The site on this target, an ACT domain-containing protein, posed a mixed chemical problem. It combined a strand, whose backbone offered hydrogen bonds, with a helix on which nonpolar side chains lay among charged ones. A binder had to cover greasy surface without stranding polar groups against it.

Target sequence: MAESFTTCLKWHGSLEVGQQLAGLIPEGINSKIVEGDSAEDETMVTLVIDVEAESLEELRIIVDDLLTLFSDQDE

The starting design was an 89-residue minibinder: SLEEEFEREKEEIKREFEEGEEEGLKLVPKGKREELRKEFYSLVEDLIKIRPKTEEAIRMGLDIYRRIMAKQFRTQMRKIRRIIRELNN

The predicted pose of the binder on its target:
């Protein structure tokens, strides 16, 4: 039986940047933008990325790609 | 067991980074610590309960966890450093 690995990456920031990041996420990786559910700050969102891989090696590759994407937005 | 070893080592890594974050927060005025702590985010909340069959699986899983935590830590320290710079100027 193959191991199944999942992780949830969260990015917090503006709706505009979150939407740009969501558009850059490769197909096959599930992502969604979640409002903070706070009525007072609707312009801040959390981009939730659910990663599922069949091996730790695949998970690492996917995570590394996502972290690079986030780093581009930080600078 | 290998599973218990993985979870224990993962918690040790988490604790190490959490301690560093708290030490950094001590440089921030008390009134802003909780607000800044809310701006911190976790890039990995449910890094898997895996059933590692080898030491390699443990090593790889911990490497992934450590990389994510390091990225989070650098981002958080950058935010702290910016606040301190503004307060001193």
């Amino acid at each position: 039986m193959a191991e199944s690995f999942t992780t949830c990456l969260k990015w917090h920031g503006s709706l505009e940047v979150g939407q740009q990041l969501a558009g850059l996420i490769p197909e096959g990786i599930n992502s969604k933008i979640v409002e903070g559910d706070s009525a007072e700050d609707e312009t801040m969102v959390t981009l939730v990325i659910d990663v599922e891989a069949e091996s730790l090696e695949e998970l690492r590759i996917i995570v590394d790609d996502l972290l690079t994407l986030f780093s581009d937005q930080d600078e | 067991s290998l599973e218990e070893e993985f979870e224990r080592e993962k918690e040790e890594i988490k604790r190490e980074f959490e301690e560093g974050e708290e030490e950094g927060l001590k440089l921030v005025p008390k009134g802003k610590r909780e607000e800044l702590r809310k701006e911190f985010y976790s890039l990995v909340e449910d890094l898997i309960k895996i059933r590692p069959k080898t030491e390699e699986a443990i090593r790889m899983g911990l490497d992934i966890y450590r990389r994510i935590m390091a990225k989070q830590f650098r981002t958080q320290m950058r935010k702290i450093r910016r606040i301190i710079r503004e307060l001193n100027n």

All structures and changes in binding described here came from computational prediction, and none was measured in the lab. The starting design could not be placed on the target with confidence. Each trial mutated the parent, meaning the best binder up to that point.

In trial 1, introducing P52->I + R78->K was predicted to weaken binding. The mutations replaced a rigid loop proline with a branched hydrophobic residue and exchanged one positive side chain for another in helix 3. Neither parent nor variant had a reliable placement, so no contacts could explain the decline, and the parent stayed.

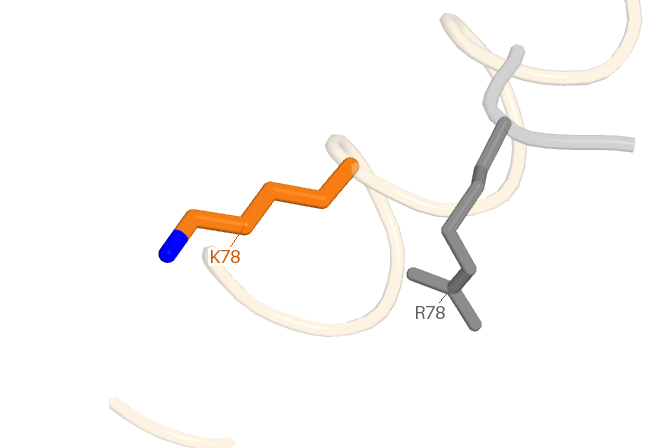
R78->K, with the old binder laid onto the new pose and no target residue near enough to draw; close-ups show old side chains in gray, new ones in orange and target residues in blue. Only one of the repeated predictions is pictured each time, with dashes for its possible hydrogen bonds; the text counts only contacts that most of the models share.

With L43->F + P52->A + G61->H in trial 2, binding was expected to decrease relative to the parent. This set added bulk in helices 2 and 3 and again removed the loop proline. The binding mode remained uncertain, leaving no basis for blaming any one mutation. All were discarded.

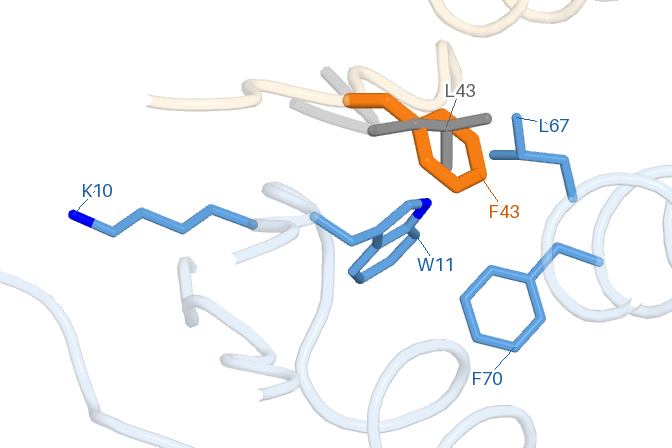
L43->F near target K10, W11, L67 and F70, with the old binder laid onto the new pose.

For I50->M + K71->Y in trial 3, the predicted verdict was a large improvement. A well-defined complex emerged. In the binder's loop, M50 lay against target F5 and L56. On helix 3, Y71 rested on target L67 and F70 and hydrogen-bonded to target D74. Flexible methionine plausibly fitted its nonpolar patch, while tyrosine supplied both a ring for the greasy surface and a hydroxyl for the acid beside it. Their separate shares were unknown, and the pair became the new parent.

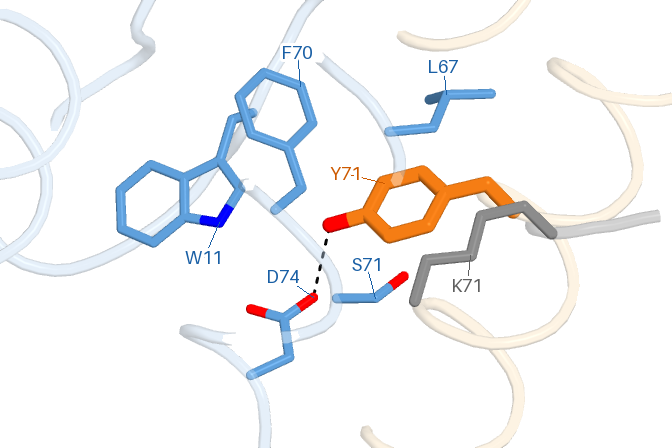
K71->Y beside target W11, L67, F70, S71 and D74.

Trial 4 marked I68->R as strongly affinity-reducing in the prediction. The parent's I68, on helix 3, had nestled against target L9 and V63, spanning strand and helix. With arginine there, the complex was no longer convincingly placed. Burying a long, charged side chain among those hydrocarbons was probably too costly, and isoleucine was retained.

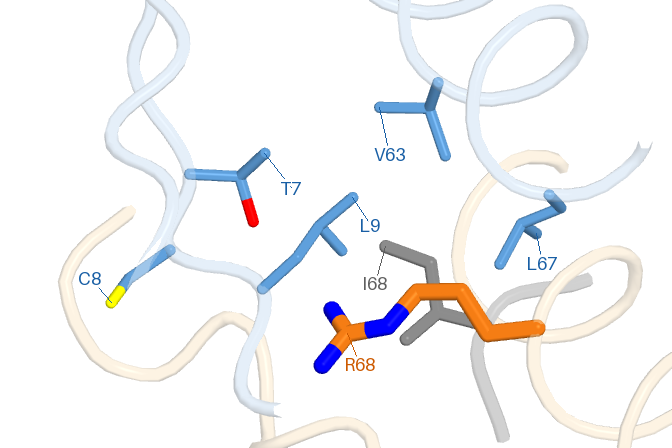
I68->R among target T7, C8, L9, V63 and L67.

R74->K was evaluated in trial 5, and the computed call was neutral. Both side chains at this helix 3 position only grazed target S71. A swap that preserved charge at such a marginal contact apparently had little to gain or lose, and it was not adopted.

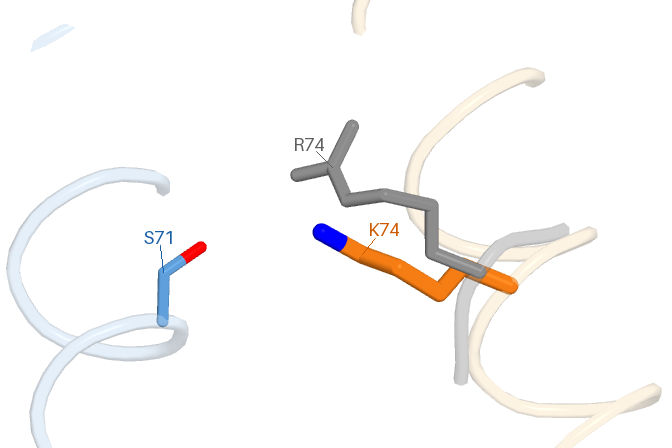
R74->K next to target S71.

Introducing E39->R + Y71->N in trial 6 was predicted to weaken binding. On helix 2, R39 made fuller contact with target H12 than glutamate had. N71, however, kept only the contact with target L67, giving up target F70 and the hydrogen bond to target D74. The loss of tyrosine's ring and reach was the likelier cause, although the charge reversal was not tested separately. Neither mutation was kept.

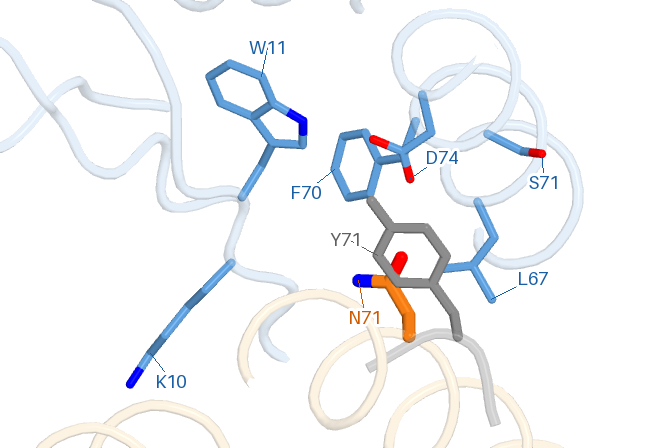
Y71->N with target K10, W11, L67, F70, S71 and D74.

Once M50->K + K53->E + I68->M was made in trial 7, expected binding fell far below the parent's. The variant lost its defined placement. Lysine put a charge where M50 had covered target F5 and L56, glutamate put an acid where the loop's K53 had brushed target E3, and methionine changed the shape that had fitted target L9 and V63. Any of these could have contributed, and the parent stood.

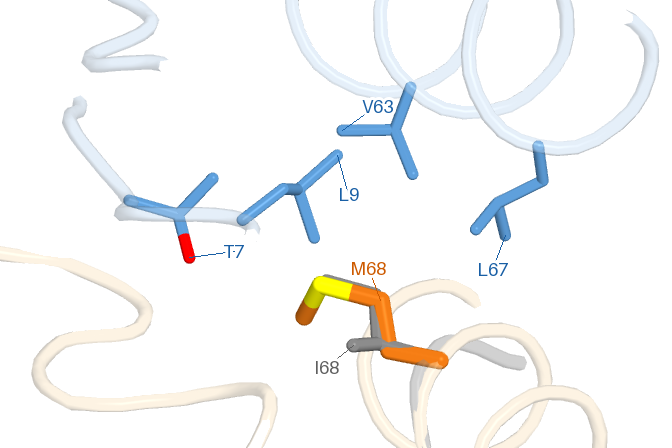
I68->M near target T7, L9, V63 and L67.

In trial 8, the modelled verdict on K49->Q + R51->Q + R78->A was impairment. In the loop, K49 had shared a backbone hydrogen bond with target T6, and R51 had lightly touched target E3. R78 had formed a salt bridge with target D74. None of the replacements held a lasting contact. Removing positive charge near target acids may have hurt, and since glutamine has the same backbone as lysine, the lost backbone bond suggested that the loop had shifted. The set was dropped.

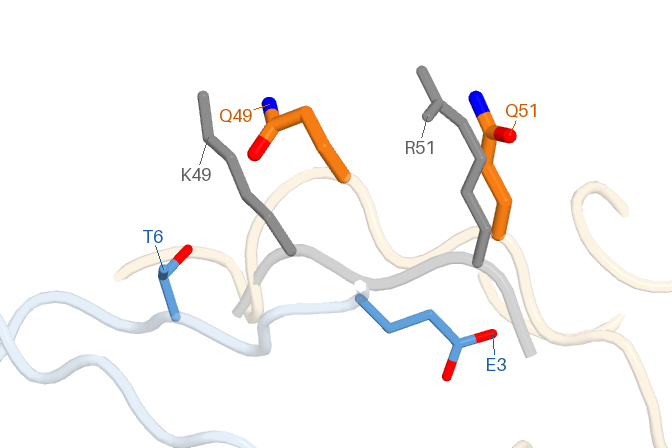
K49->Q and R51->Q near target E3 and T6.

The prediction for L43->Y in trial 9 was affinity-neutral. Leucine on helix 2 had leaned on target K10 and H12, whereas tyrosine leaned on target W11. The larger ring seemed to trade one set of contacts for another of similar worth, so the parent kept L43.

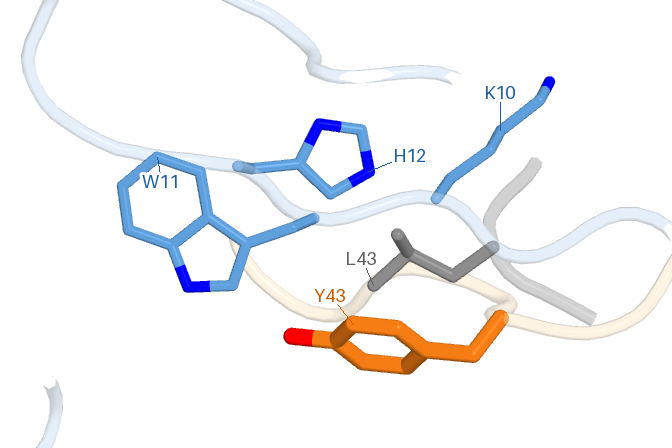
L43->Y alongside target K10, W11 and H12.

When I64->P was evaluated in trial 10, the computed call was strongly unfavorable. I64 had sat against target L59, R60 and V63, and the proline variant had no dependable binding mode. Proline lacks the amide hydrogen that a helix needs, so it probably distorted helix 3 as well as removing nonpolar contact. It was rejected.

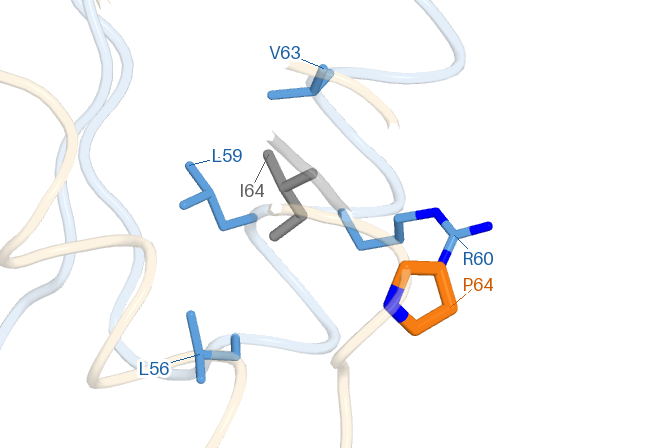
I64->P near target L56, L59, R60 and V63, with the variant laid onto the earlier design's pose.

With Y41->R introduced in trial 11, binding was predicted to improve. Neither residue at this helix 2 position touched the target consistently, but elsewhere binder R67 gained contact with target L67. The effect may have been indirect, perhaps a small adjustment of the binder's helices, and the contacts did not establish a mechanism. R41 was carried forward.

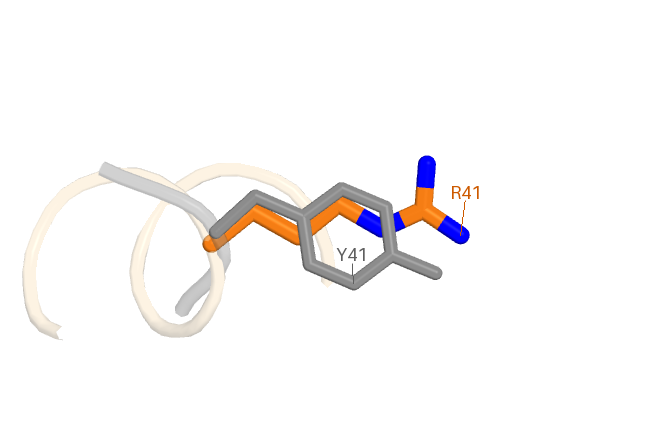
Y41->R, with no target residue close enough to draw.

For the V44->T variant of trial 12, binding was expected to decrease. This helix 2 position also lacked a persistent target contact before and after, yet binder R67 lost its contact with target L67. Threonine is about the size of valine but more polar, so it may have unsettled the binder's own packing. Valine stayed.

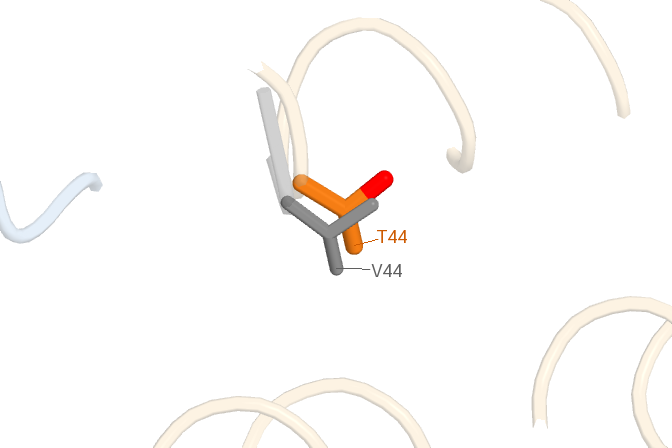
V44->T, with no target residue within drawing range.

The predicted verdict on S42->Y + A57->V in trial 13 was severe impairment. On helix 3, V57 made more contact with target L56 than alanine had. On helix 2, the backbone hydrogen bond from S42 to target K10 vanished, and Y42 merely skimmed target H12. Binder L43 also lost target K10, binder L47 lost its backbone pairing with target C8, and binder R67 left target L67. The added bulk may have pried the binder off the strand, though neither mutation was isolated. Both were discarded.

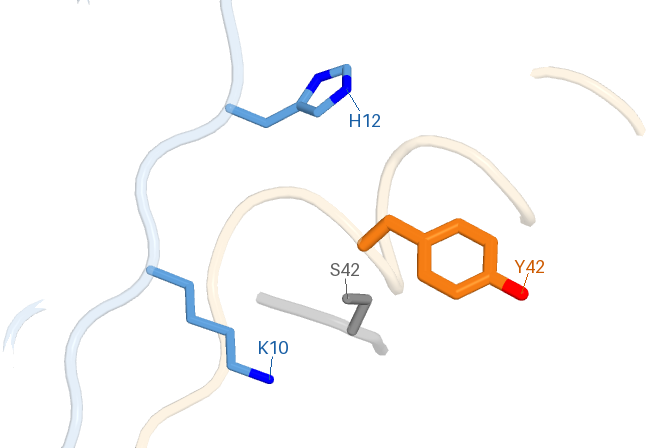
S42->Y near target K10 and H12.

In trial 14, M50->R was modelled as strongly affinity-reducing. Arginine still lay against target F5 and L56, just as methionine had, so the contacts alone did not explain the drop. A likely reason was the cost of holding a charged group against a nonpolar patch, which also fitted the poor showing of the earlier variant containing K50. The parent kept methionine.

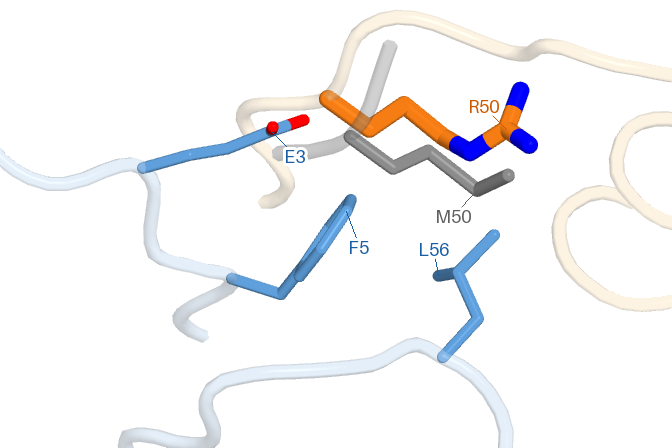
M50->R with target E3, F5 and L56, the old binder laid onto the new pose.

T75->R was assessed in trial 15, and the predicted call was favorable. Threonine on helix 3 had only just reached target D74. Arginine formed a salt bridge with that acid, lay against target W11 and hydrogen-bonded to the backbone of target H12. Its length and multiple hydrogen-bond donors appeared to suit a spot where an acid, an aromatic ring and free backbone came together. This variant became the parent.

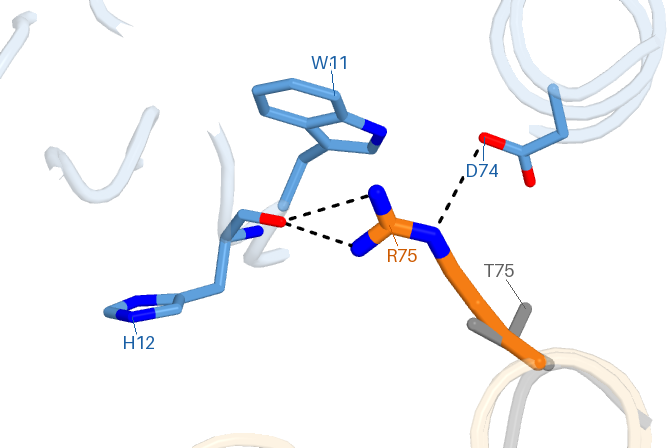
T75->R among target W11, H12 and D74.

Introducing I68->D + R78->K in trial 16 was predicted to weaken binding greatly. The model could no longer settle on a complex. The parent's I68 had covered target L9 and V63, while its R78 had made a salt bridge and a hydrogen bond with target D74. Aspartate on a nonpolar patch was the stronger suspect, given the result with arginine there, but K78 could not be cleared. Neither was kept.

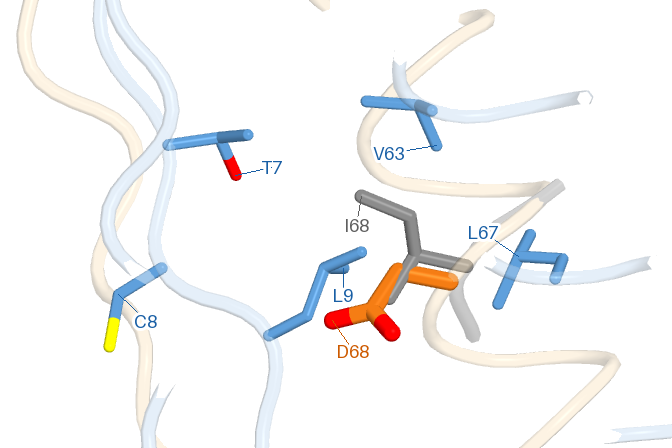
I68->D near target T7, C8, L9, V63 and L67.

With S42->D + I48->V + K79->Q in trial 17, binding was expected to increase over the parent. D42 kept the backbone hydrogen bond to target K10 and added a salt bridge with it. In the loop, I48 had loosely touched target T6, T7 and L59, whereas V48 made a backbone hydrogen bond to target T7. Position 79 on helix 3 had no stable contact either way.

Elsewhere, binder L47 gave up its backbone bonds to target T7 and C8, binder K53 gained a salt bridge with target E3, and binder R67 no longer crowded the like charge of target R60. Together these suggested a reseated loop and better charge pairing. No single mutation could be credited, and all were carried forward.

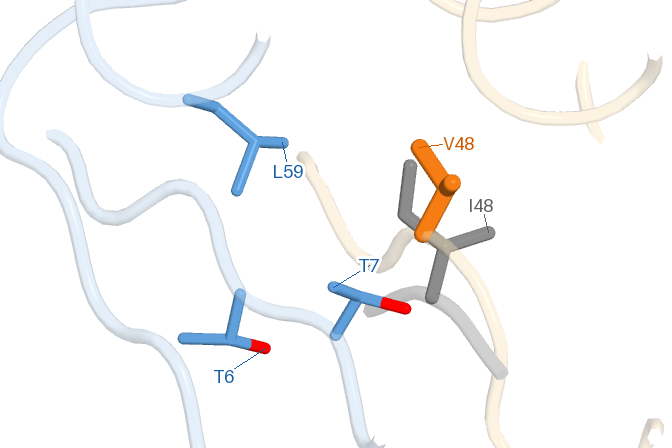
I48->V beside target T6, T7 and L59.

The prediction for K10->A + V44->T + D46->H in trial 18 was strongly affinity-reducing. Binder positions 10, on helix 1, and 44 remained without regular target contacts. The loop's D46 had paired backbone to backbone with target C8, which H46 only brushed. Binder L47 resumed its bonds to target T7 and C8, binder V48 and K53 lost their links to target T7 and E3, and binder R67 again approached target R60. The loop seemed to have slipped back, but V44->T had already been unfavorable alone, so histidine could not take all the blame. The parent was retained.

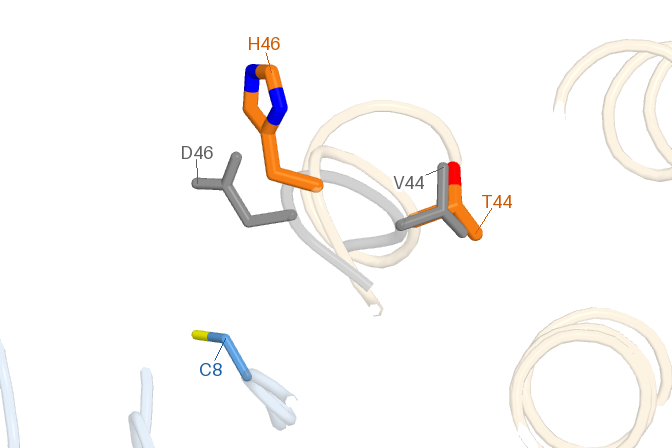
D46->H and V44->T, with target C8 drawn.

The best design overall came from trial 17 and carried Y41->R + S42->D + I48->V + I50->M + K71->Y + T75->R + K79->Q. Its interface was confidently modelled, and its predicted binding was far better than that of the start.

Final sequence: SLEEEFEREKEEIKREFEEGEEEGLKLVPKGKREELRKEFRDLVEDLVKMRPKTEEAIRMGLDIYRRIMAYQFRRQMRQIRRIIRELNN

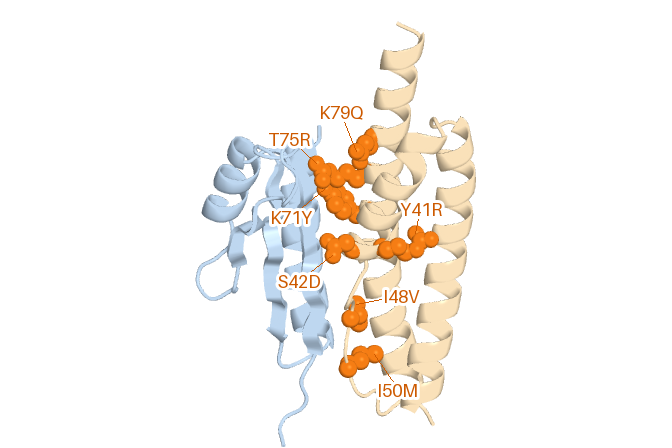
The whole final complex, with the target in pale blue, the binder in pale orange and side chains that differ from the start as orange spheres.

For this target, the predictions favored a nonpolar center: binder M50 on target F5 and L56, I64 on target L59 and V63, and I68 on target L9 and V63. Binder Y71 extended it over target L67 and F70 while hydrogen-bonding to target D74. Along the strand, they favored a loop that let the backbones of binder D46, V48 and K49 bond to target C8, T7 and T6. Position 43 accepted leucine or tyrosine.

Around that center, the predictions favored charges with matching partners: binder D42 with target K10, K53 with target E3, D63 with target R60, and R67 with target D64. The clearest case was binder R75, which reached target D74, W11 and H12. Away from the interface, R41 and V44 were preferred. The changes to avoid were charge at binder positions 50 and 68, proline at 64 and threonine at 44. On the weaker evidence of combined mutations, the predictions also disfavored bulk at 42, a short side chain at 71, histidine at 46 and stripping positive charge from 49, 51 and 78.